The target is the bacterial SMC-Scp complex subunit ScpB.

Target sequence: MGKMNLKSQIEAILFAVPEPVSPGRIAGVLGIKPDEVRRIVSLLNQEYREQERPYIIKEVSGGFIMYTLPEYGDIIAGVLGKKYTKLSRASMVTLAIIAYKQPVPKSEIDRIRGVDSQASIQTLLEADLIKVVGRGEGIGHPYLYGTTKKFLEIFKLKSLKDLPPINDEDSPLFSAGRDNLSQEG

Starting binder: MSISKVELFLYILIFSYILFKNGGGGSSEDEERLFSIMDRFFDIEDDDDNEEELEELMEELIELRKAVRQ

Modelled complex:
Amino acid sequence: MGKMNLKSQIEAILFAVPEPVSPGRIAGVLGIKPDEVRRIVSLLNQEYREQERPYIIKEVSGGFIMYTLPEYGDIIAGVLGKKYTKLSRASMVTLAIIAYKQPVPKSEIDRIRGVDSQASIQTLLEADLIKVVGRGEGIGHPYLYGTTKKFLEIFKLKSLKDLPPINDEDSPLFSAGRDNLSQEG
Amino acid sequence: MSISKVELFLYILIFSYILFKNGGGGSSEDEERLFSIMDRFFDIEDDDDNEEELEELMEELIELRKAVRQ
Repeated sequence: MGKMNLKSQIEAILFAVPEPVSPGRIAGVLGIKPDEVRRIVSLLNQEYREQERPYIIKEVSGGFIMYTLPEYGDIIAGVLGKKYTKLSRASMVTLAIIAYKQPVPKSEIDRIRGVDSQASIQTLLEADLIKVVGRGEGIGHPYLYGTTKKFLEIFKLKSLKDLPPINDEDSPLFSAGRDNLSQEG
Repeated sequence: MSISKVELFLYILIFSYILFKNGGGGSSEDEERLFSIMDRFFDIEDDDDNEEELEELMEELIELRKAVRQ
């Protein structure tokens, strides 16, 4: 057995576990305090930057996870022979609606598209780009769809907050030129 | 301008939502142009020599956005 090296042990855990791991869980396994885990993660990230390593440890949903830096995404996708399945025209539009309107039921997707979305939703579910995220409060309690972790990974997004915002010039013509009308319920 | 495939994909998604939101799709010609851009986007290979193709598609997307706004 090699000598105990907390930095290497924490790095190994975060390298091997593909999901966020809480500082408390890491601390419990290693017999140290969570604050020491956070300190060591900070030191690891500083070393990664100084050594120009291609990854960083981020805190997501209360846990630590190792990500590659965004600029390496294309070469990694090239090696893996994947990034996303080629999507039909219908699936692209459906995905766009879900990304920006989630959580959203099929009926709303259909209304925006003007056509039935069952096939495109099924395609996106099978591609693991969307998932059921809940049920609506309306009549029939319809399933609500949202994007998956795979969607975030393909687009190199840390969270849905990193989706580009939609500005107001693409709103229906009737909202153009208004000021202070955000109070309409 | 230099654009990555991921960035272009996000812009295609944004414009797709904009075009279809609340029936704002304009004409079937605008939809066909968007669909043509989508089909060609997926045909671009994820390798190191796609920069010109990506820039061409981005310029087409920008021109389509301008046409729809008029």

Every structure and binding outcome described here is a computational prediction, not a measurement.

## Met38Tyr

We begin in the binder's second helix with Met38Tyr, and predicted binding is essentially unchanged. Methionine rests against the target's Arg89 and Met92. Tyrosine keeps those contacts and hydrogen-bonds to the backbone of Leu87, but the binder's Phe9 and Phe42 give up some packing, perhaps cancelling the gain. The starting design remains the incumbent.

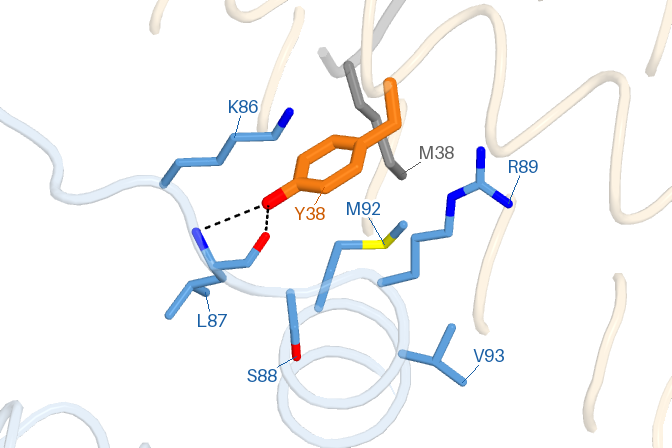
Met38Tyr near Leu87, Arg89 and Met92, with the old side chain gray, the new one orange and target residues blue. These views use one predicted model apiece and draw its polar contacts as dashes; the text counts only contacts that most of the models share.

## Phe20Leu

Phe20Leu, in the first helix, is predicted to destabilize the complex severely. The phenylalanine lies against the target's Val93, and with leucine there is no reliable placement of the binder. Hydrophobic character alone seems insufficient, and we keep the ring.

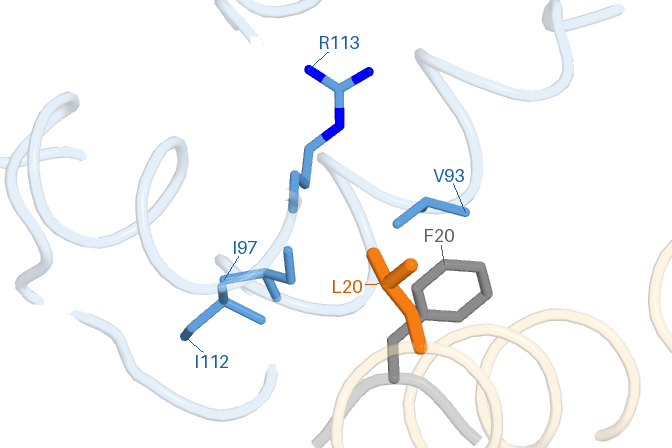
Phe20Leu beside the target's Val93, Ile97, Ile112 and Arg113.

## Phe20Met + Glu32Ala

This mutant, Phe20Met + Glu32Ala, is predicted to bind more weakly. It replaces the ring facing Val93 and removes a second-helix carboxylate that pairs with the target's Arg89. The resulting pose is uncertain, and we cannot separate the two effects. Neither mutation is retained.

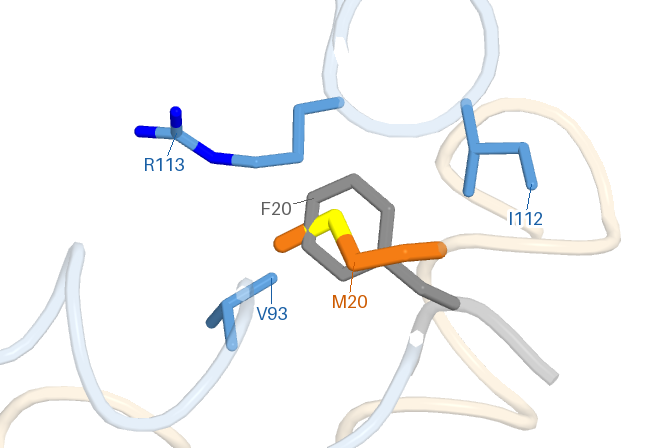
Phe20Met near the target's Val93, Ile112 and Arg113.

## Phe42Tyr

Phe42Tyr makes no appreciable difference to predicted binding. In the second helix, phenylalanine meets the target's Tyr84, Lys86, Leu87 and Met92. Tyrosine still packs against Lys86 and Met92 and hydrogen-bonds to the Leu87 backbone. However, the binder's Glu32 and Asp43 lose their salt bridges, which may offset the gains. The incumbent stands.

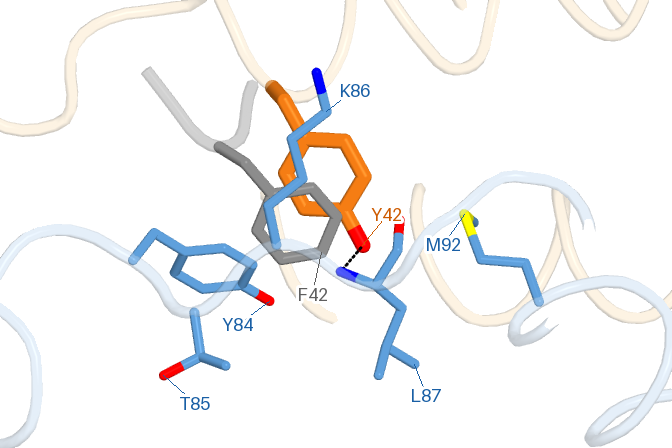
Phe42Tyr among the target's Tyr84, Lys86, Leu87 and Met92.

## Phe20Ile

With Phe20Ile, predicted binding is sharply reduced. The packing against the target's Val93 gives way to a complex that cannot be modelled with confidence. Like leucine, isoleucine may be a poor substitute for a broad, flat ring, so phenylalanine stays.

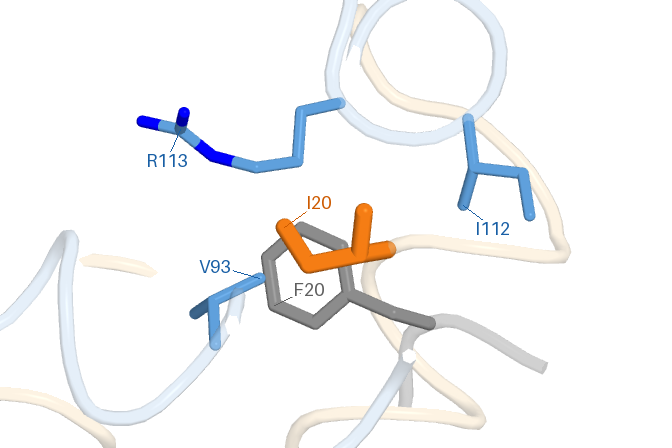
Phe20Ile facing the target's Val93, Ile112 and Arg113.

## Val6Glu

Near the beginning of the first helix, Val6Glu is predicted to strengthen binding. Valine touches the target's Phe155, whereas glutamate forms a salt bridge with Lys83 and lies along Lys156. A negative charge plausibly suits this lysine-flanked edge. The binder's Lys5 also picks up Tyr84, and its Tyr11 reaches Pro172. This mutant becomes the incumbent.

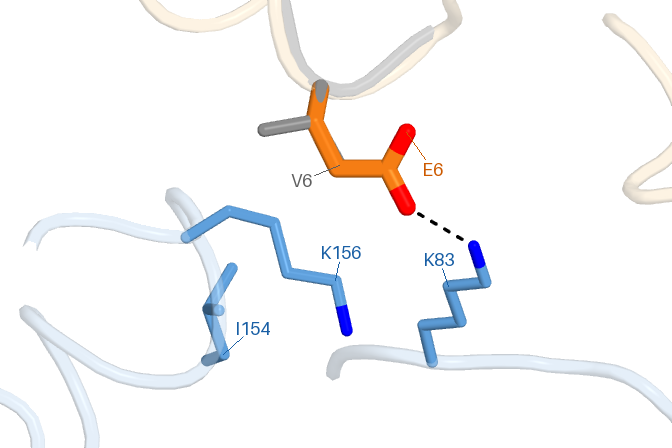
Val6Glu near the target's Lys83, Ile154 and Lys156, with the old binder superimposed on the new pose.

## Phe42Met + Arg65Tyr

Phe42Met + Arg65Tyr is predicted to stabilize the complex. Methionine preserves the packing against the target's Lys86, Leu87 and Met92. In the third helix, arginine touches Leu173 and Phe174, while tyrosine touches only Phe174.

A flexible chain at 42 or aromatic packing at 65 could help, but neither is tested alone. The contacts offer little explanation, since several disappear, including the salt bridge from the binder's Glu32 to Arg89. Both mutations join Glu6 in the incumbent.

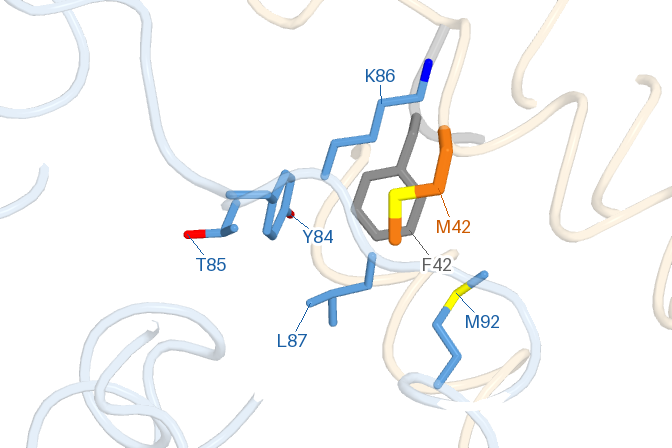
Phe42Met beside the target's Tyr84, Lys86, Leu87 and Met92.

## Leu10Ile

Back in the first helix, Leu10Ile is predicted to weaken binding. Both isomers pack against the target's Phe155 and Pro164, but the binder's Glu6 loses its salt bridge to Lys83. Branching close to the backbone may alter how the helix sits. We keep leucine.

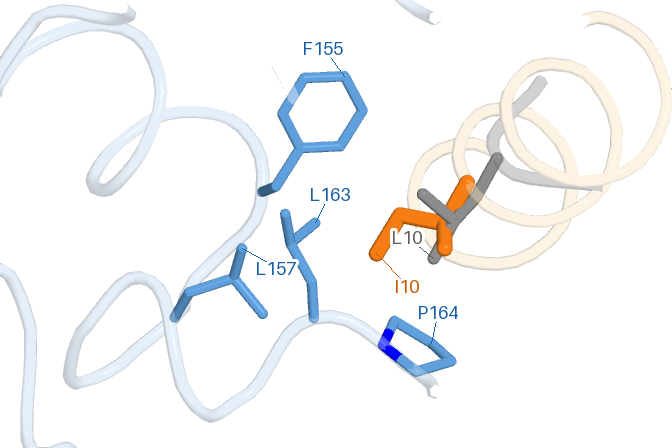
Leu10Ile among the target's Phe155, Leu157, Leu163 and Pro164.

## Leu10Val

Predicted binding is reduced with Leu10Val. Valine retains leucine's contacts with the target's Phe155 and Pro164, and again the link between Glu6 and Lys83 disappears. The repetition suggests that side-chain shape matters even when the partners stay the same. The incumbent is unchanged.

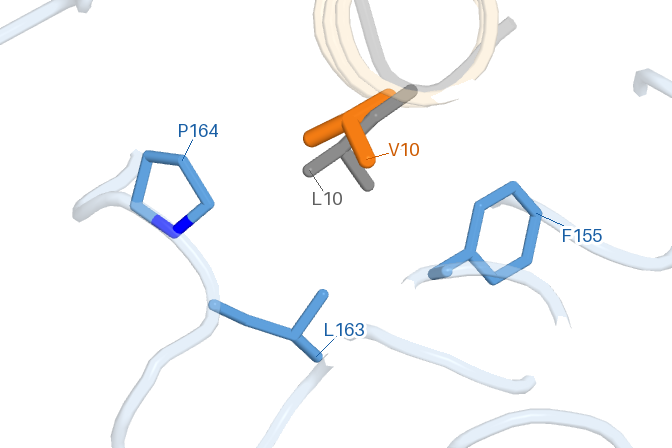
Leu10Val against the target's Phe155, Leu163 and Pro164.

## Asp39Asn

The Asp39Asn mutant is predicted to bind much more weakly. Aspartate, in the second helix, forms a salt bridge with the target's Arg89, which asparagine only grazes. These side chains are nearly the same size, so the missing charge is the likely cause. Aspartate stays.

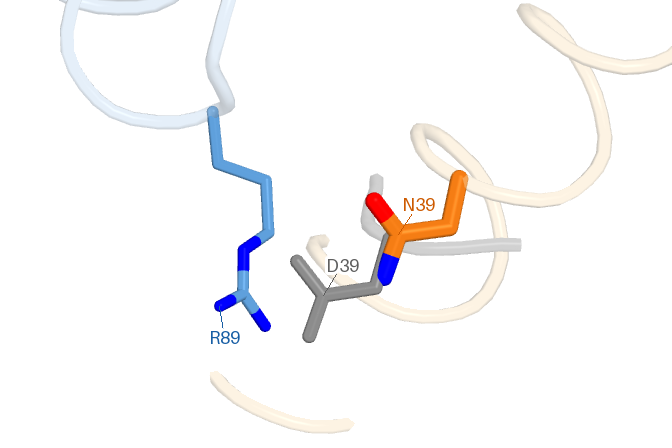
Asp39Asn opposite the target's Arg89.

## Leu10Ile + Gln70Arg

Leu10Ile + Gln70Arg is predicted to weaken binding greatly. Isoleucine still meets the target's Phe155 and Pro164, but the binder's Glu6 loses Lys83 and its Leu13 loses Met92. At the binder's tail, neither glutamine nor arginine holds a lasting contact, so it is unclear why the pair fares worse than Leu10Ile alone. Both are dropped.

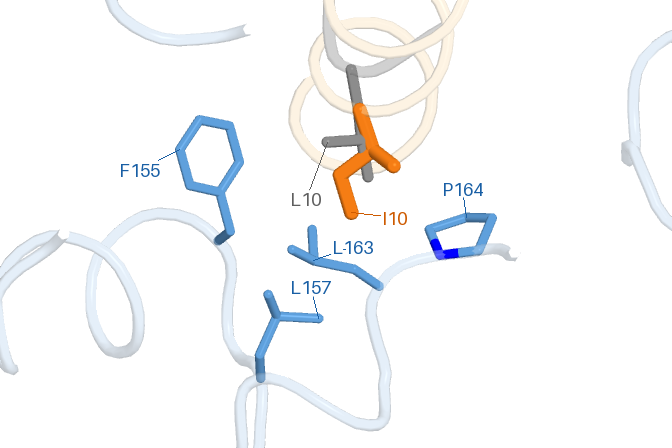
Leu10Ile near the target's Phe155, Leu157, Leu163 and Pro164.

## Phe35Lys + Tyr65Trp

For Phe35Lys + Tyr65Trp, predicted binding is heavily reduced. The incumbent sets Phe35 against the target's Arg89 and Tyr65 against Phe174, while the mutant has no dependable pose. Lysine could repel the arginine, or tryptophan could be too bulky, and we cannot tell which. Neither is carried forward.

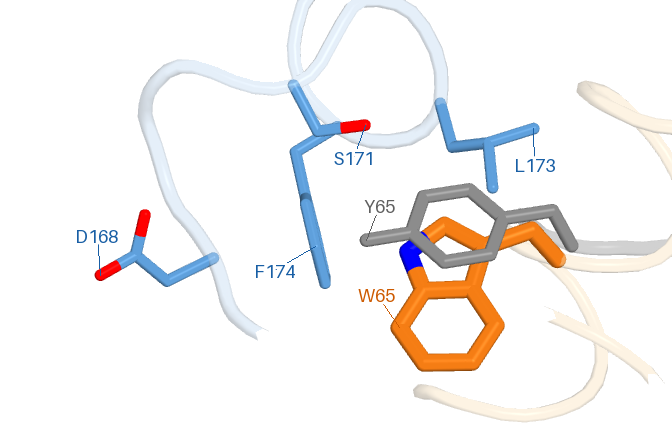
Tyr65Trp near the target's Asp168, Ser171, Leu173 and Phe174.

## Ile14Ala

Ile14Ala, in the middle of the first helix, is predicted to strengthen binding. Isoleucine touches the target's Tyr100, Pro164 and Ile166, and alanine keeps Tyr100 and Pro164. The binder's Leu10 now reaches Leu157, although its Leu13 loses Phe155. A small residue that favors helices may let this one settle more comfortably. Ala14 enters the incumbent.

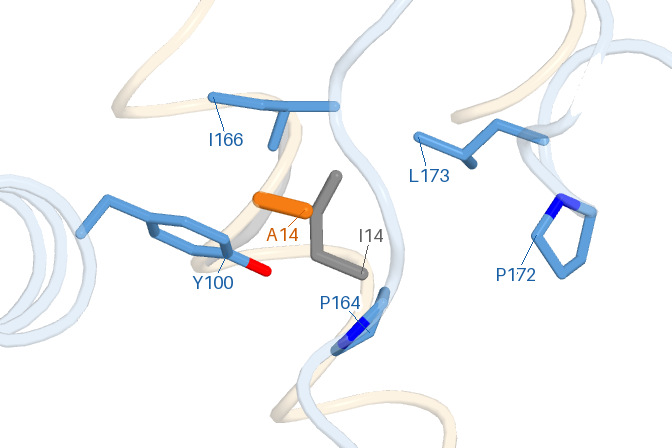
Ile14Ala beside the target's Tyr100, Pro164 and Ile166.

## Phe35Tyr + Met38Phe

Phe35Tyr + Met38Phe leaves predicted binding about where it was. Both positions keep the target's Arg89. Tyr35 adds Met92, and Phe38 holds Met92 while extending to Leu87 and Ser88. Meanwhile, the binder's Phe9 and Met42 lose Met92, so the packing seems to be redistributed without net benefit. The incumbent holds.

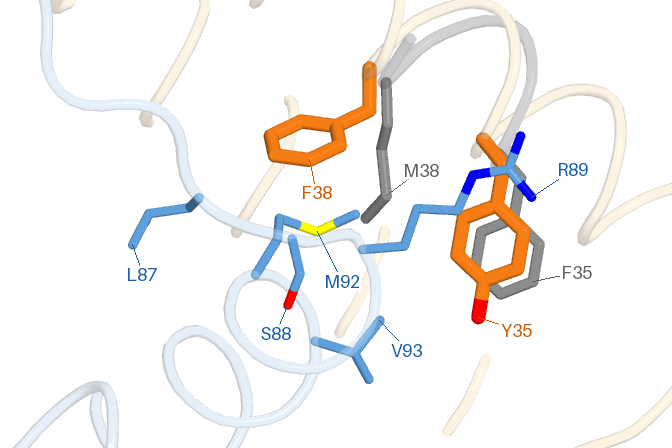
Met38Phe and Phe35Tyr around the target's Leu87, Ser88, Arg89 and Met92.

## Asp47Asn

With Asp47Asn, predicted binding is effectively unchanged. This residue sits in a binder loop, and neither version makes a persistent contact with the target. Compare Asp39Asn: the same loss of charge seems to matter when there is a partner to lose. We keep the incumbent.

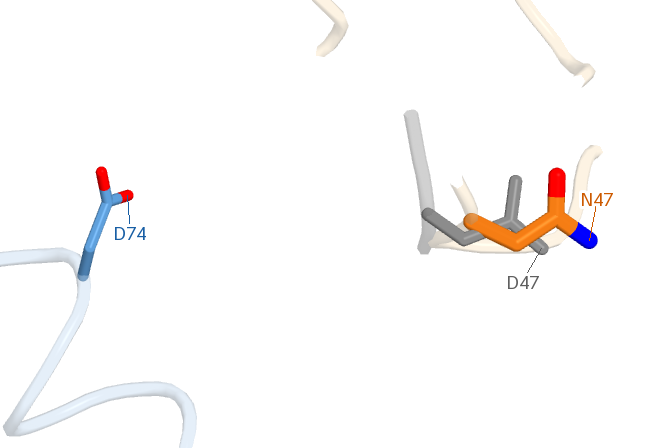
Asp47Asn with the target's Asp74.

## Tyr17Phe + Phe20Ala

Tyr17Phe + Phe20Ala is predicted to destabilize the complex. Phe17 keeps tyrosine's contacts with the target's Ala96, Ile97, Tyr100, Lys101 and Ile166. Ala20 only brushes Val93, Ile97 and Ile112, and the binder's Arg69 loses Asp168. Given the earlier mutants, losing the ring at 20 is the likelier cause, though the missing hydroxyl at 17 may contribute. Neither mutation is kept.

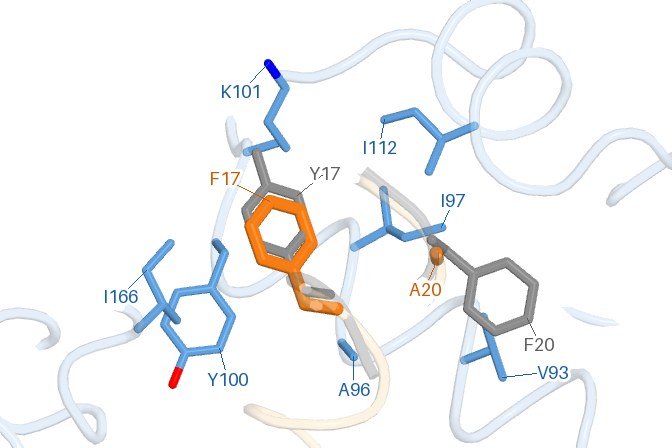
Tyr17Phe and Phe20Ala near the target's Val93, Ile97, Tyr100 and Ile166.

## Leu10Phe + Phe35Tyr

The mutant Leu10Phe + Phe35Tyr is predicted to bind far more weakly. Phe10 keeps the target's Phe155 and Pro164 but trades Leu157 for Leu163, and the binder's Ala14 loses Pro164. Tyr35 still lies against Arg89. Because Tyr35 appeared earlier in a neutral pair, crowding at 10 is a plausible but unproven explanation. The incumbent stands.

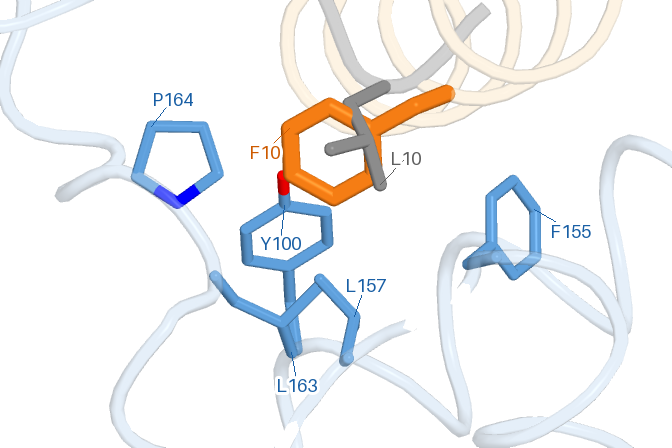
Leu10Phe among the target's Phe155, Leu157, Leu163 and Pro164.

## Leu10Ala + Met42Tyr

Leu10Ala + Met42Tyr is predicted to destabilize the complex substantially. Alanine retains only the target's Pro164, giving up Phe155 and Leu157. Tyr42 keeps Lys86, gains Tyr84 and hydrogen-bonds to the Leu87 backbone, but leaves Met92. The binder's Asp43 loses its salt bridge to Lys86, while Glu32 regains Arg89. Tyr42 was tolerated in the starting design, which points tentatively to an underfilled site at 10. Both mutations are set aside.

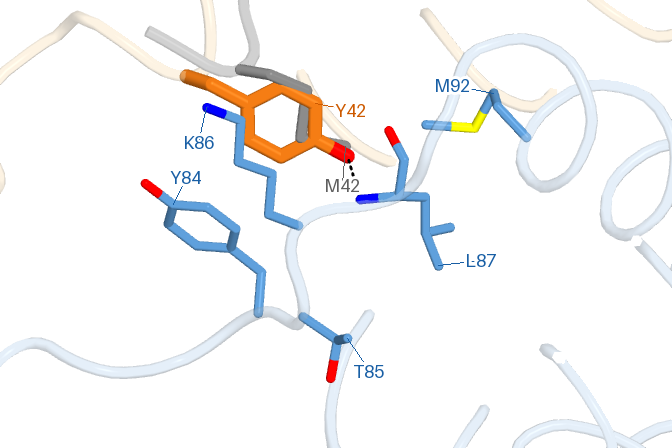
Met42Tyr beside the target's Tyr84, Lys86, Leu87 and Met92.

## What the predictions favor

The best design carries Val6Glu + Ile14Ala + Phe42Met + Arg65Tyr. It has a confidently modelled interface and is predicted to bind much more tightly than the starting binder.

Final binder: MSISKEELFLYILAFSYILFKNGGGGSSEDEERLFSIMDRFMDIEDDDDNEEELEELMEELIELYKAVRQ

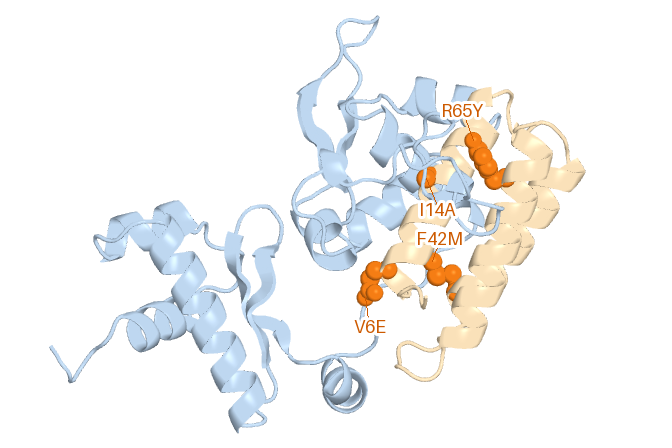
The final complex, with the target pale blue, the binder pale orange and the side chains that differ from the start as orange spheres.

The predictions favor a first helix that lays hydrophobic side chains along the target, with Phe9 and Leu13 against Met92 and Tyr17 among Ala96, Ile97 and Tyr100. They prefer leucine at 10, against Phe155, Leu157 and Pro164, a small alanine at 14, and phenylalanine at 20, over Val93. Glutamate is favored over valine at 6, although its salt bridge to Lys83 does not persist in the final model.

In the second helix, they favor a negative charge at 39 for the target's Arg89, while Asp43 pairs with Lys86. Positions 35, 38 and 42 supply packing around Leu87, Arg89 and Met92, and tolerate some exchange among methionine and aromatic residues. The third helix covers the target's Leu173 and Phe174, with Tyr65 favored in combination with Met42.

The changes to avoid are neutralizing Asp39, replacing Phe20 with an aliphatic residue, and reshaping Leu10. Lysine at 35 with tryptophan at 65 is also disfavored. Throughout, the predictions appear to reward fit and well-placed charge more than added contacts.